The surface covered by this nanobody lay along two helical stretches of prefoldin subunit beta. One offered a run of polar side chains leading into a patch of methionine, alanine and phenylalanine, while the other placed leucine and methionine between positively charged residues.

Target sequence: MEMDQETQAKIQELQSYEQNLQALLMQKQAFQMELSETENALKEITSSNEDVFKIVGNIMIKSDKNKIEEDLRKKKDLMDLRLKSIEKQEADLAKQADELKKEVMKKIK

Starting nanobody: QVQLQESGGGLVQPGGSLRLSCAASGSLLSFPIFGWYRQPPGKQREWVATISRNGGTAYADSVKGRFAISRDNAKNTVYLQMNDLKPEDTAVYYCNAADVFSDSWGQGTQVTVSS

Structure prediction before any mutation:
């Protein structure tokens, strides 16, 4: 069954929405991993009296424990906000994709 | 804030190859994820490929097996090798870097595939 050009264009647009949702999933997973690593670092720094080092490029530098803890807490807070923003984008895009899918299904009957 | 500059676009015949580069103004290691996106004429921007800080890659179905994303941390550059190009690959290609603060986008490079 041959579809008209408007319906074919909408199907291609729907495929683009689905690809972009996959990209948001990849971003969400990358930031979730970064958050987990940050939370683990916070757990270690607050429960240990050992010296703290950070990696700058390929170099390990001894660092101020209190400043590193402060930086990690700020990073964690920013990641929480970033993840909420990604989740909102994902929800908005999913809604647009669903609306387009319903429009296409009406024309195919 | 990182600045991204794409290069390597141009006019190519079907079946040809191009390699896009995305030069970053800072270390790639600061970003959990980089991506390539494209905007075909008259269409919305769509995802093409992603590379994580740890080297994991993912591709849109339409480019799997033809495109390869890679990175060179020493040169602060992300690449997109595009092989077996088709007319439907015609688009402005954008590089994206995401960190905890924001997304950064390049200005784009035009890829045109026509005979």
């Amino acid at each position: 069954m041959e579809m008209d050009q408007e319906t074919q264009a909408k199907i291609q647009e729907l495929q683009s929405y689905e690809q972009n949702l996959q990209a948001l999933l990849m971003q969400k997973q990358a930031f979730q991993m970064e958050l987990s690593e940050t939370e683990n670092a916070l757990k270690e720094i607050t429960s240990s009296n050992e010296d703290v080092f950070k990696i700058v490029g390929n170099i390990m530098i001894k660092s101020d424990k209190n400043k590193i803890e402060e930086d990690l807490r700020k990073k964690k807070d920013l990641m929480d906000l970033r993840l909420k923003s990604i989740e909102k984008q994902e929800a908005d895009l999913a809604k647009q994709a669903d609306e387009l899918k319903k429009e296409v299904m009406k024309k195919i009957k | 804030q990182v600045q991204l500059q794409e290069s390597g676009g141009g006019l190519v015949q079907p079946g040809g190859s191009l390699r896009l580069s995305c030069a970053a103004s800072g270390s790639l290691l600061s970003f959990p994820i980089f991506g390539w996106y494209r905007q075909p004429p008259g269409k919305q921007r769509e995802w093409v490929a992603t590379i994580s800080r740890n080297g994991g890659t993912a591709y849109a179905d339409s480019v799997k097996g033809r495109f390869a994303i890679s990175r060179d941390n020493a040169k602060n550059t992300v690449y997109l090798q595009m092989n077996d190009l088709k007319p439907e690959d015609t688009a402005v290609y954008y590089c994206n870097a995401a960190d905890v603060f924001s997304d950064s986008w390049g200005q784009g490079t035009q890829v045109t595939v026509s005979s």

All structures and changes in binding described here were computed, and none was checked by experiment. Numbering runs sequentially along each chain, without an antibody numbering scheme.

In the starting model, the binder's framework, notably W47, met the target around Q19, N20 and A23. In CDR1, P32 and I33 covered target M26, Q27, A30 and F31, and in CDR2, R53 paired with target E34. CDR3 reached target L78, M79 and R82. All substitutions were in the binder, and each variant was built on and compared with the best design so far.

P32R+S102R+D103Q was predicted to be severely damaging, and no reliable bound structure emerged. It removed D103's salt bridge to target R82 and put an arginine nearby, plausibly trading attraction for repulsion.

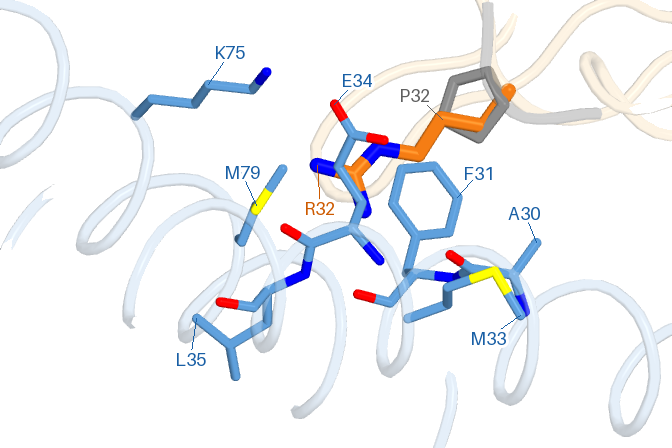
P32R overlaid on the earlier pose near target F31 and E34, with the old side chain gray, the new one orange and target residues blue. Dashes in these pictures mark polar contacts in a single prediction; the text follows the consensus of the predictions, so the two can differ.

R53S+D99Y+D103F was also predicted to do heavy damage. The binder could not be placed with confidence, perhaps because serine and phenylalanine cannot replace the salt bridges to target E34 and R82.

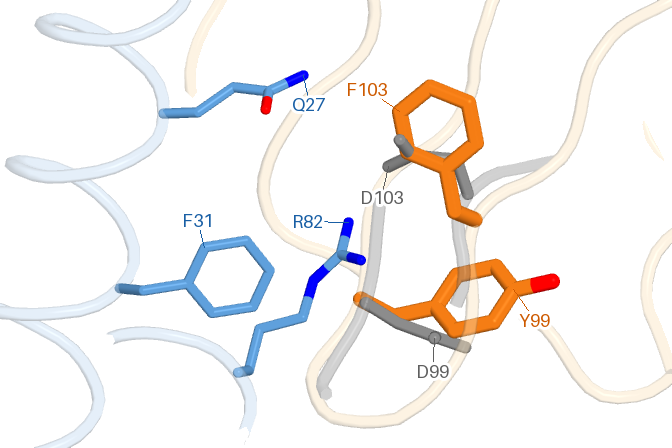
D103F+D99Y on the earlier pose, beside target Q27, F31 and R82.

For P32H+A98L+V100G+D103E, the prediction was strongly damaging, with no dependable pose. Glutamate kept the negative charge at greater length, while glycine removed the side chain that had rested against target L78 and M79. Either could have spoiled the fit.

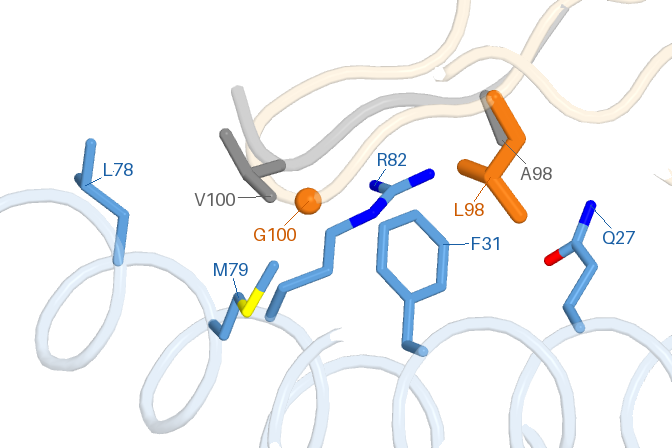
V100G+A98L on the earlier pose, near target F31, L78 and M79.

I33H+A98V+D99V+V100F was predicted to be very damaging. A polar histidine may have suited target M26 and A30 poorly, or phenylalanine may have crowded target L78 and M79, but the modelled complex was too uncertain to tell.

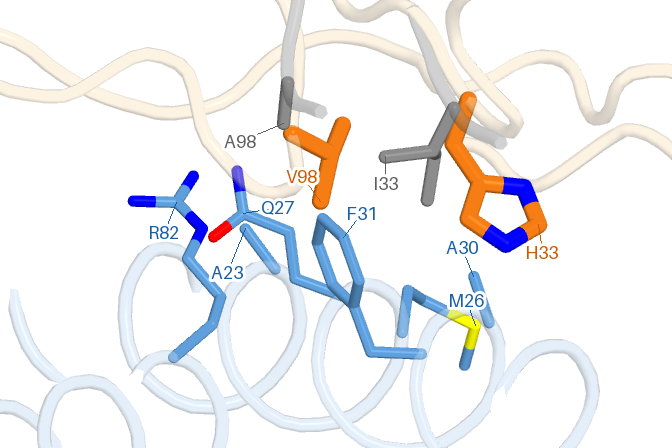
I33H+A98V on the earlier pose, facing target M26, Q27, A30 and F31.

I33F+A98V+S102G was predicted to be advantageous, and all three substitutions were carried forward. F33 kept isoleucine's contacts with target M26, Q27 and A30, V98 reached target Q27 as well as F31, and G102, like serine, only grazed target R82. Elsewhere, binder E46 and W47 gained contacts with target S16 and M26. Fuller packing may have outweighed the loss of Y37's contact with target A23 and of R53's salt bridge.

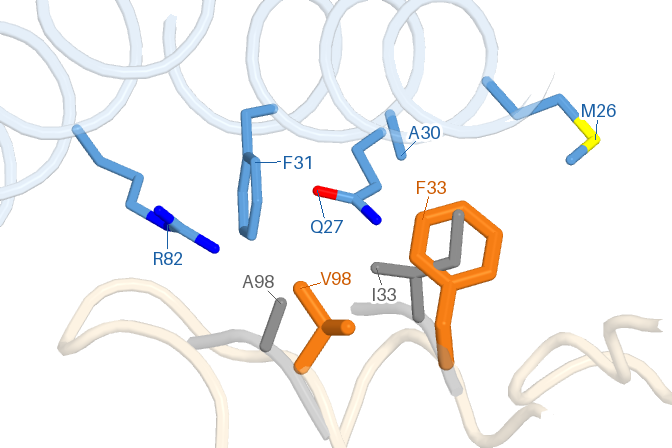
I33F+A98V against target M26, Q27, A30 and F31.

F33L+T50A+D99K was predicted to be highly damaging and left the binding position unresolved. Two side chains near target M26 shrank, and lysine brought a potentially repulsive charge to a position whose backbone had hydrogen-bonded to target R82.

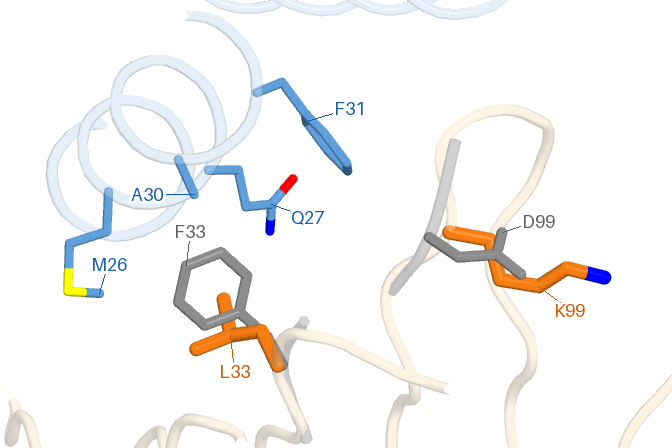
F33L+D99K on the earlier pose, with target M26, Q27, A30 and F31.

Severe damage was predicted for T50E+G102D+D103H, which gave no trustworthy complex. Histidine replaced the acid that had paired with target R82, and an aspartate one position earlier apparently could not compensate. Glutamate also put a charge near the target's nonpolar M26.

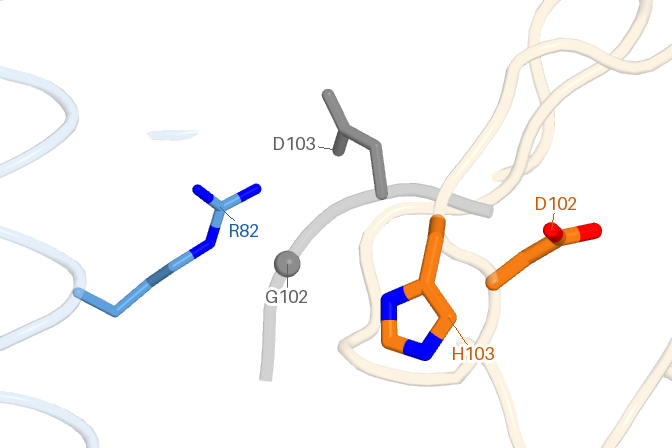
D103H+G102D on the earlier pose, next to target R82.

F33H+D99K+F101V came out as strongly damaging in the prediction, without a clear pose. Losing the phenylalanines that had covered target M26 and L78 may have thinned the packing, while lysine again risked repelling target R82.

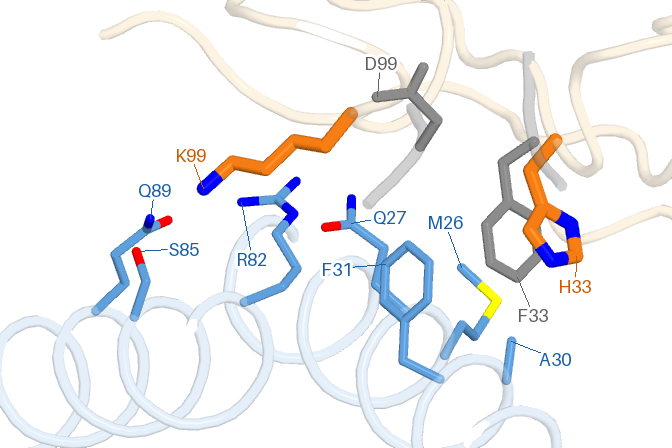
F33H+D99K on the earlier pose, near target M26, Q27 and R82.

P32H+F33L+V98L+D103G was predicted to be severely damaging. It altered three residues lying against the target between M26 and F31 and removed the acid facing target R82. With no reliable structure, these effects could not be separated.

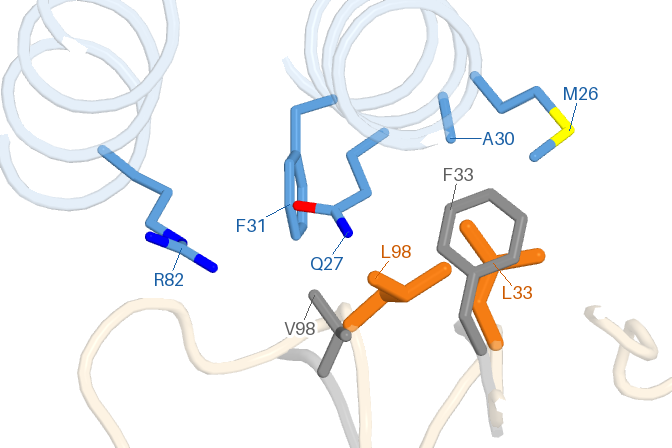
F33L+V98L on the earlier pose, against target Q27, A30 and F31.

Y59W+D99E+V100A was predicted to be damaging. W59 skimmed target Q22 as tyrosine had, but E99 lost the backbone hydrogen bond to target R82, and A100 met target L78 where valine had covered F31 and M79. R53 regained its salt bridge to target E34, which seemingly did not offset the poorer CDR3 fit.

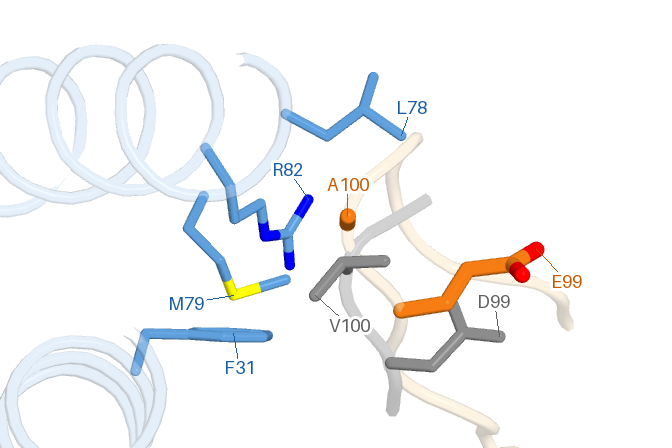
V100A+D99E beside target F31, L78, M79 and R82.

The prediction for Y59V+V100I+G102P+D103Q was heavily damaging, and the binder's placement was uncertain. Glutamine could not form the salt bridge to target R82, and proline in place of flexible glycine may have distorted CDR3.

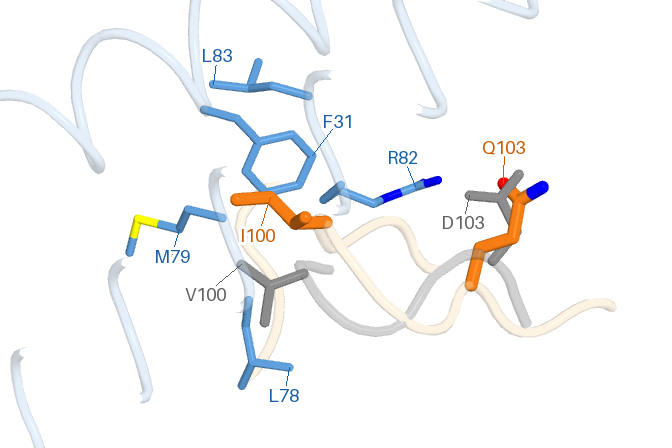
V100I+D103Q on the earlier pose, with target L78, M79 and R82.

P32L+F33L+D99S+F101E was predicted to be advantageous and became the best design so far. Where proline had touched only target F31, L32 also reached A30 and E34. L33 gave up target M26, which binder T50 now covered. S99 kept the backbone hydrogen bond to target R82, whereas E101 largely lost phenylalanine's contact with target L78. R53 paired with target E34 again, and V100 gained target K75. Broader coverage may explain the gain, though no single substitution could be credited.

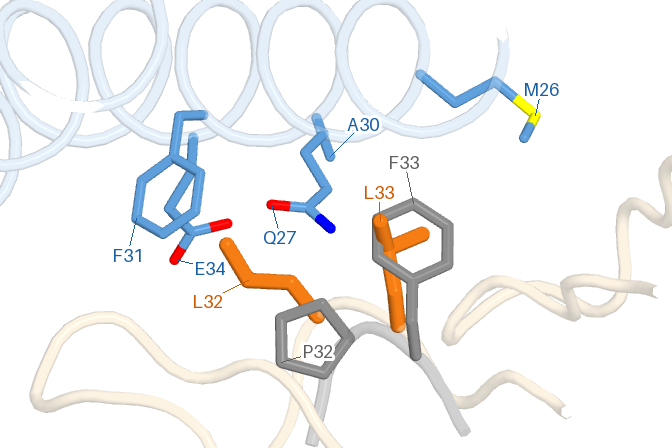
F33L+P32L along target M26, Q27, A30, F31 and E34.

A58Y+S99L+D103Y was predicted to be very damaging, with no convincing bound arrangement. Tyrosine may have been too large where alanine had fitted against target M26, and the second tyrosine removed the charge paired with target R82.

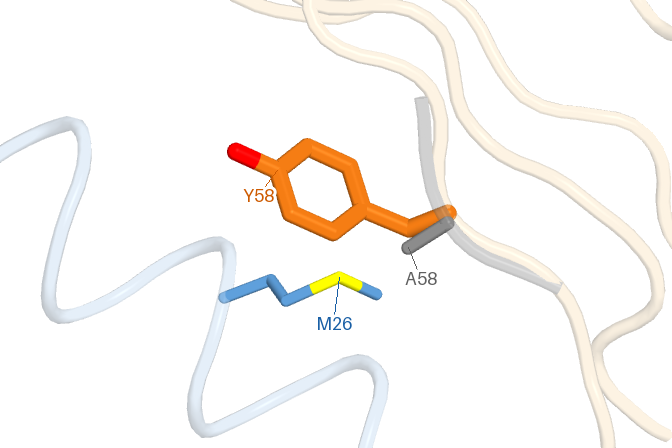
A58Y on the earlier pose, beside target M26.

F31Y+L32K+R53S+E101D was predicted to do severe damage. The binder's own residue 31 made no stable contact before or after. K32 took over the salt bridge to target E34 from R53, but lost leucine's packing against target A30 and F31. The binder shifted, D101 only brushed target L78, and V100 lost target K75. Relocating the charge pair apparently did not make up for the lost packing.

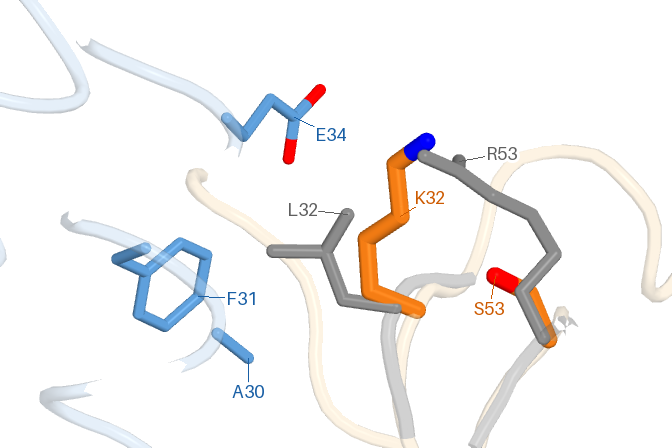
L32K+R53S near target A30, F31 and E34.

S99D+V100L+D103I was predicted to be strongly damaging. L100 kept valine's contacts and added target F31, but D99 lost its backbone hydrogen bond to target R82, and I103 lost the salt bridge. Aspartate at 99 had made that hydrogen bond in earlier designs, so its loss probably reflected the altered loop as a whole.

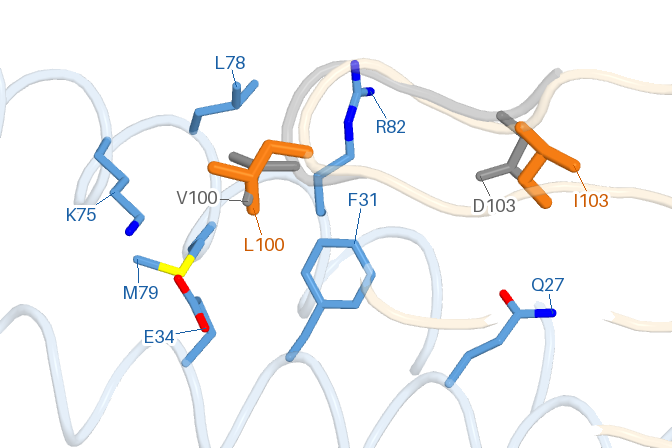
V100L+D103I among target F31, K75, L78, M79 and R82.

With T50V+S99K+V100G+E101R, the predicted effect was highly damaging, and no credible pose was found. Glycine stripped away the side chain lying against target K75, L78 and M79, while two new positive charges may have repelled target K75 and R82.

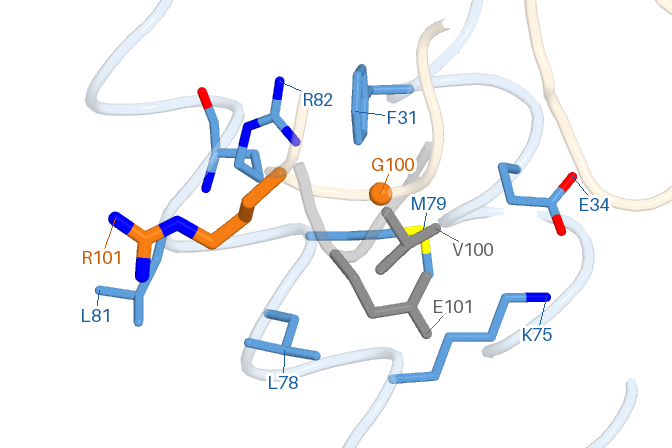
V100G+E101R on the earlier pose, near target K75, L78, M79 and R82.

L32K+R53S+E101D was predicted to be severely damaging, so F31Y was not needed for the earlier loss. K32 again paired with target E34 at the expense of A30 and F31, S53 made no lasting contact, and V100 lost target K75.

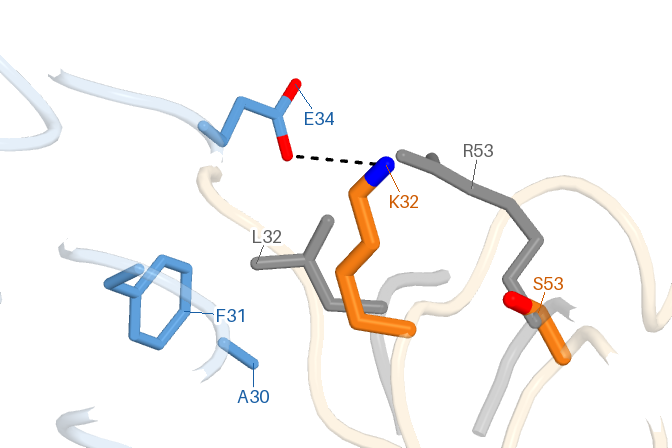
L32K+R53S facing target A30, F31 and E34.

L33Y+R53F+G102H was predicted to be greatly damaging and yielded no reliable complex. Phenylalanine could not pair with target E34. A ring had been accommodated at binder position 33 before, so bulk there was not an obvious explanation.

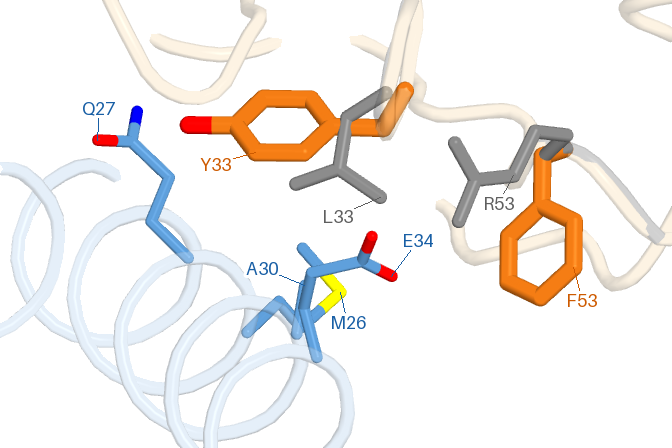
L33Y+R53F on the earlier pose, with target M26, Q27, A30 and E34.

The best design overall combined P32L+I33L+A98V+D99S+F101E+S102G. It had a confidently modelled interface and was predicted to bind far better than the starting nanobody.

Final sequence: QVQLQESGGGLVQPGGSLRLSCAASGSLLSFLLFGWYRQPPGKQREWVATISRNGGTAYADSVKGRFAISRDNAKNTVYLQMNDLKPEDTAVYYCNAVSVEGDSWGQGTQVTVSS

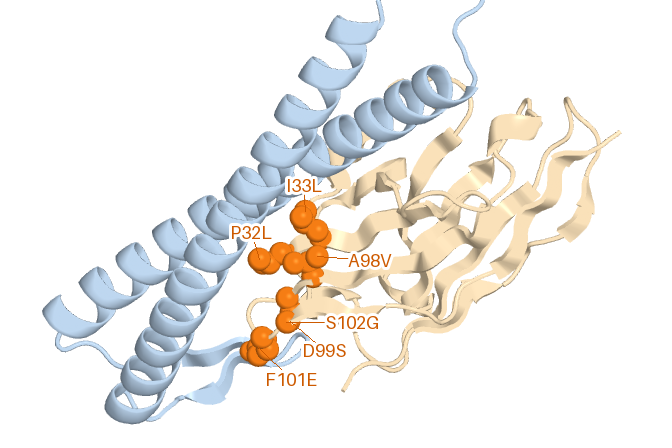
The whole final complex, with the target pale blue, the binder pale orange and side chains that differ from the start as orange spheres.

Because substitutions came in groups, the preferences at individual positions remained inferences. The predictions favored nonpolar side chains over the target's M26 to F31 patch: leucine at binder positions 32 and 33 and valine at 98, with compact T50 and A58 against target M26. Binder R53 supplied a positive partner for target E34, although one design improved without that bridge. The unchanged framework, especially W47, covered target S16 to M26.

On the other helix, the predictions favored binder V100 against target K75, L78 and M79, with target R82 held by the backbones of binder residues 99 and 100 and the charge of D103. Serine or aspartate suited position 99. Every variant that replaced D103 fared far worse, even one with glutamate. The predictions also argued against adding positive charge to CDR3, shrinking V100, or exchanging the packing of L32 for a charged side chain.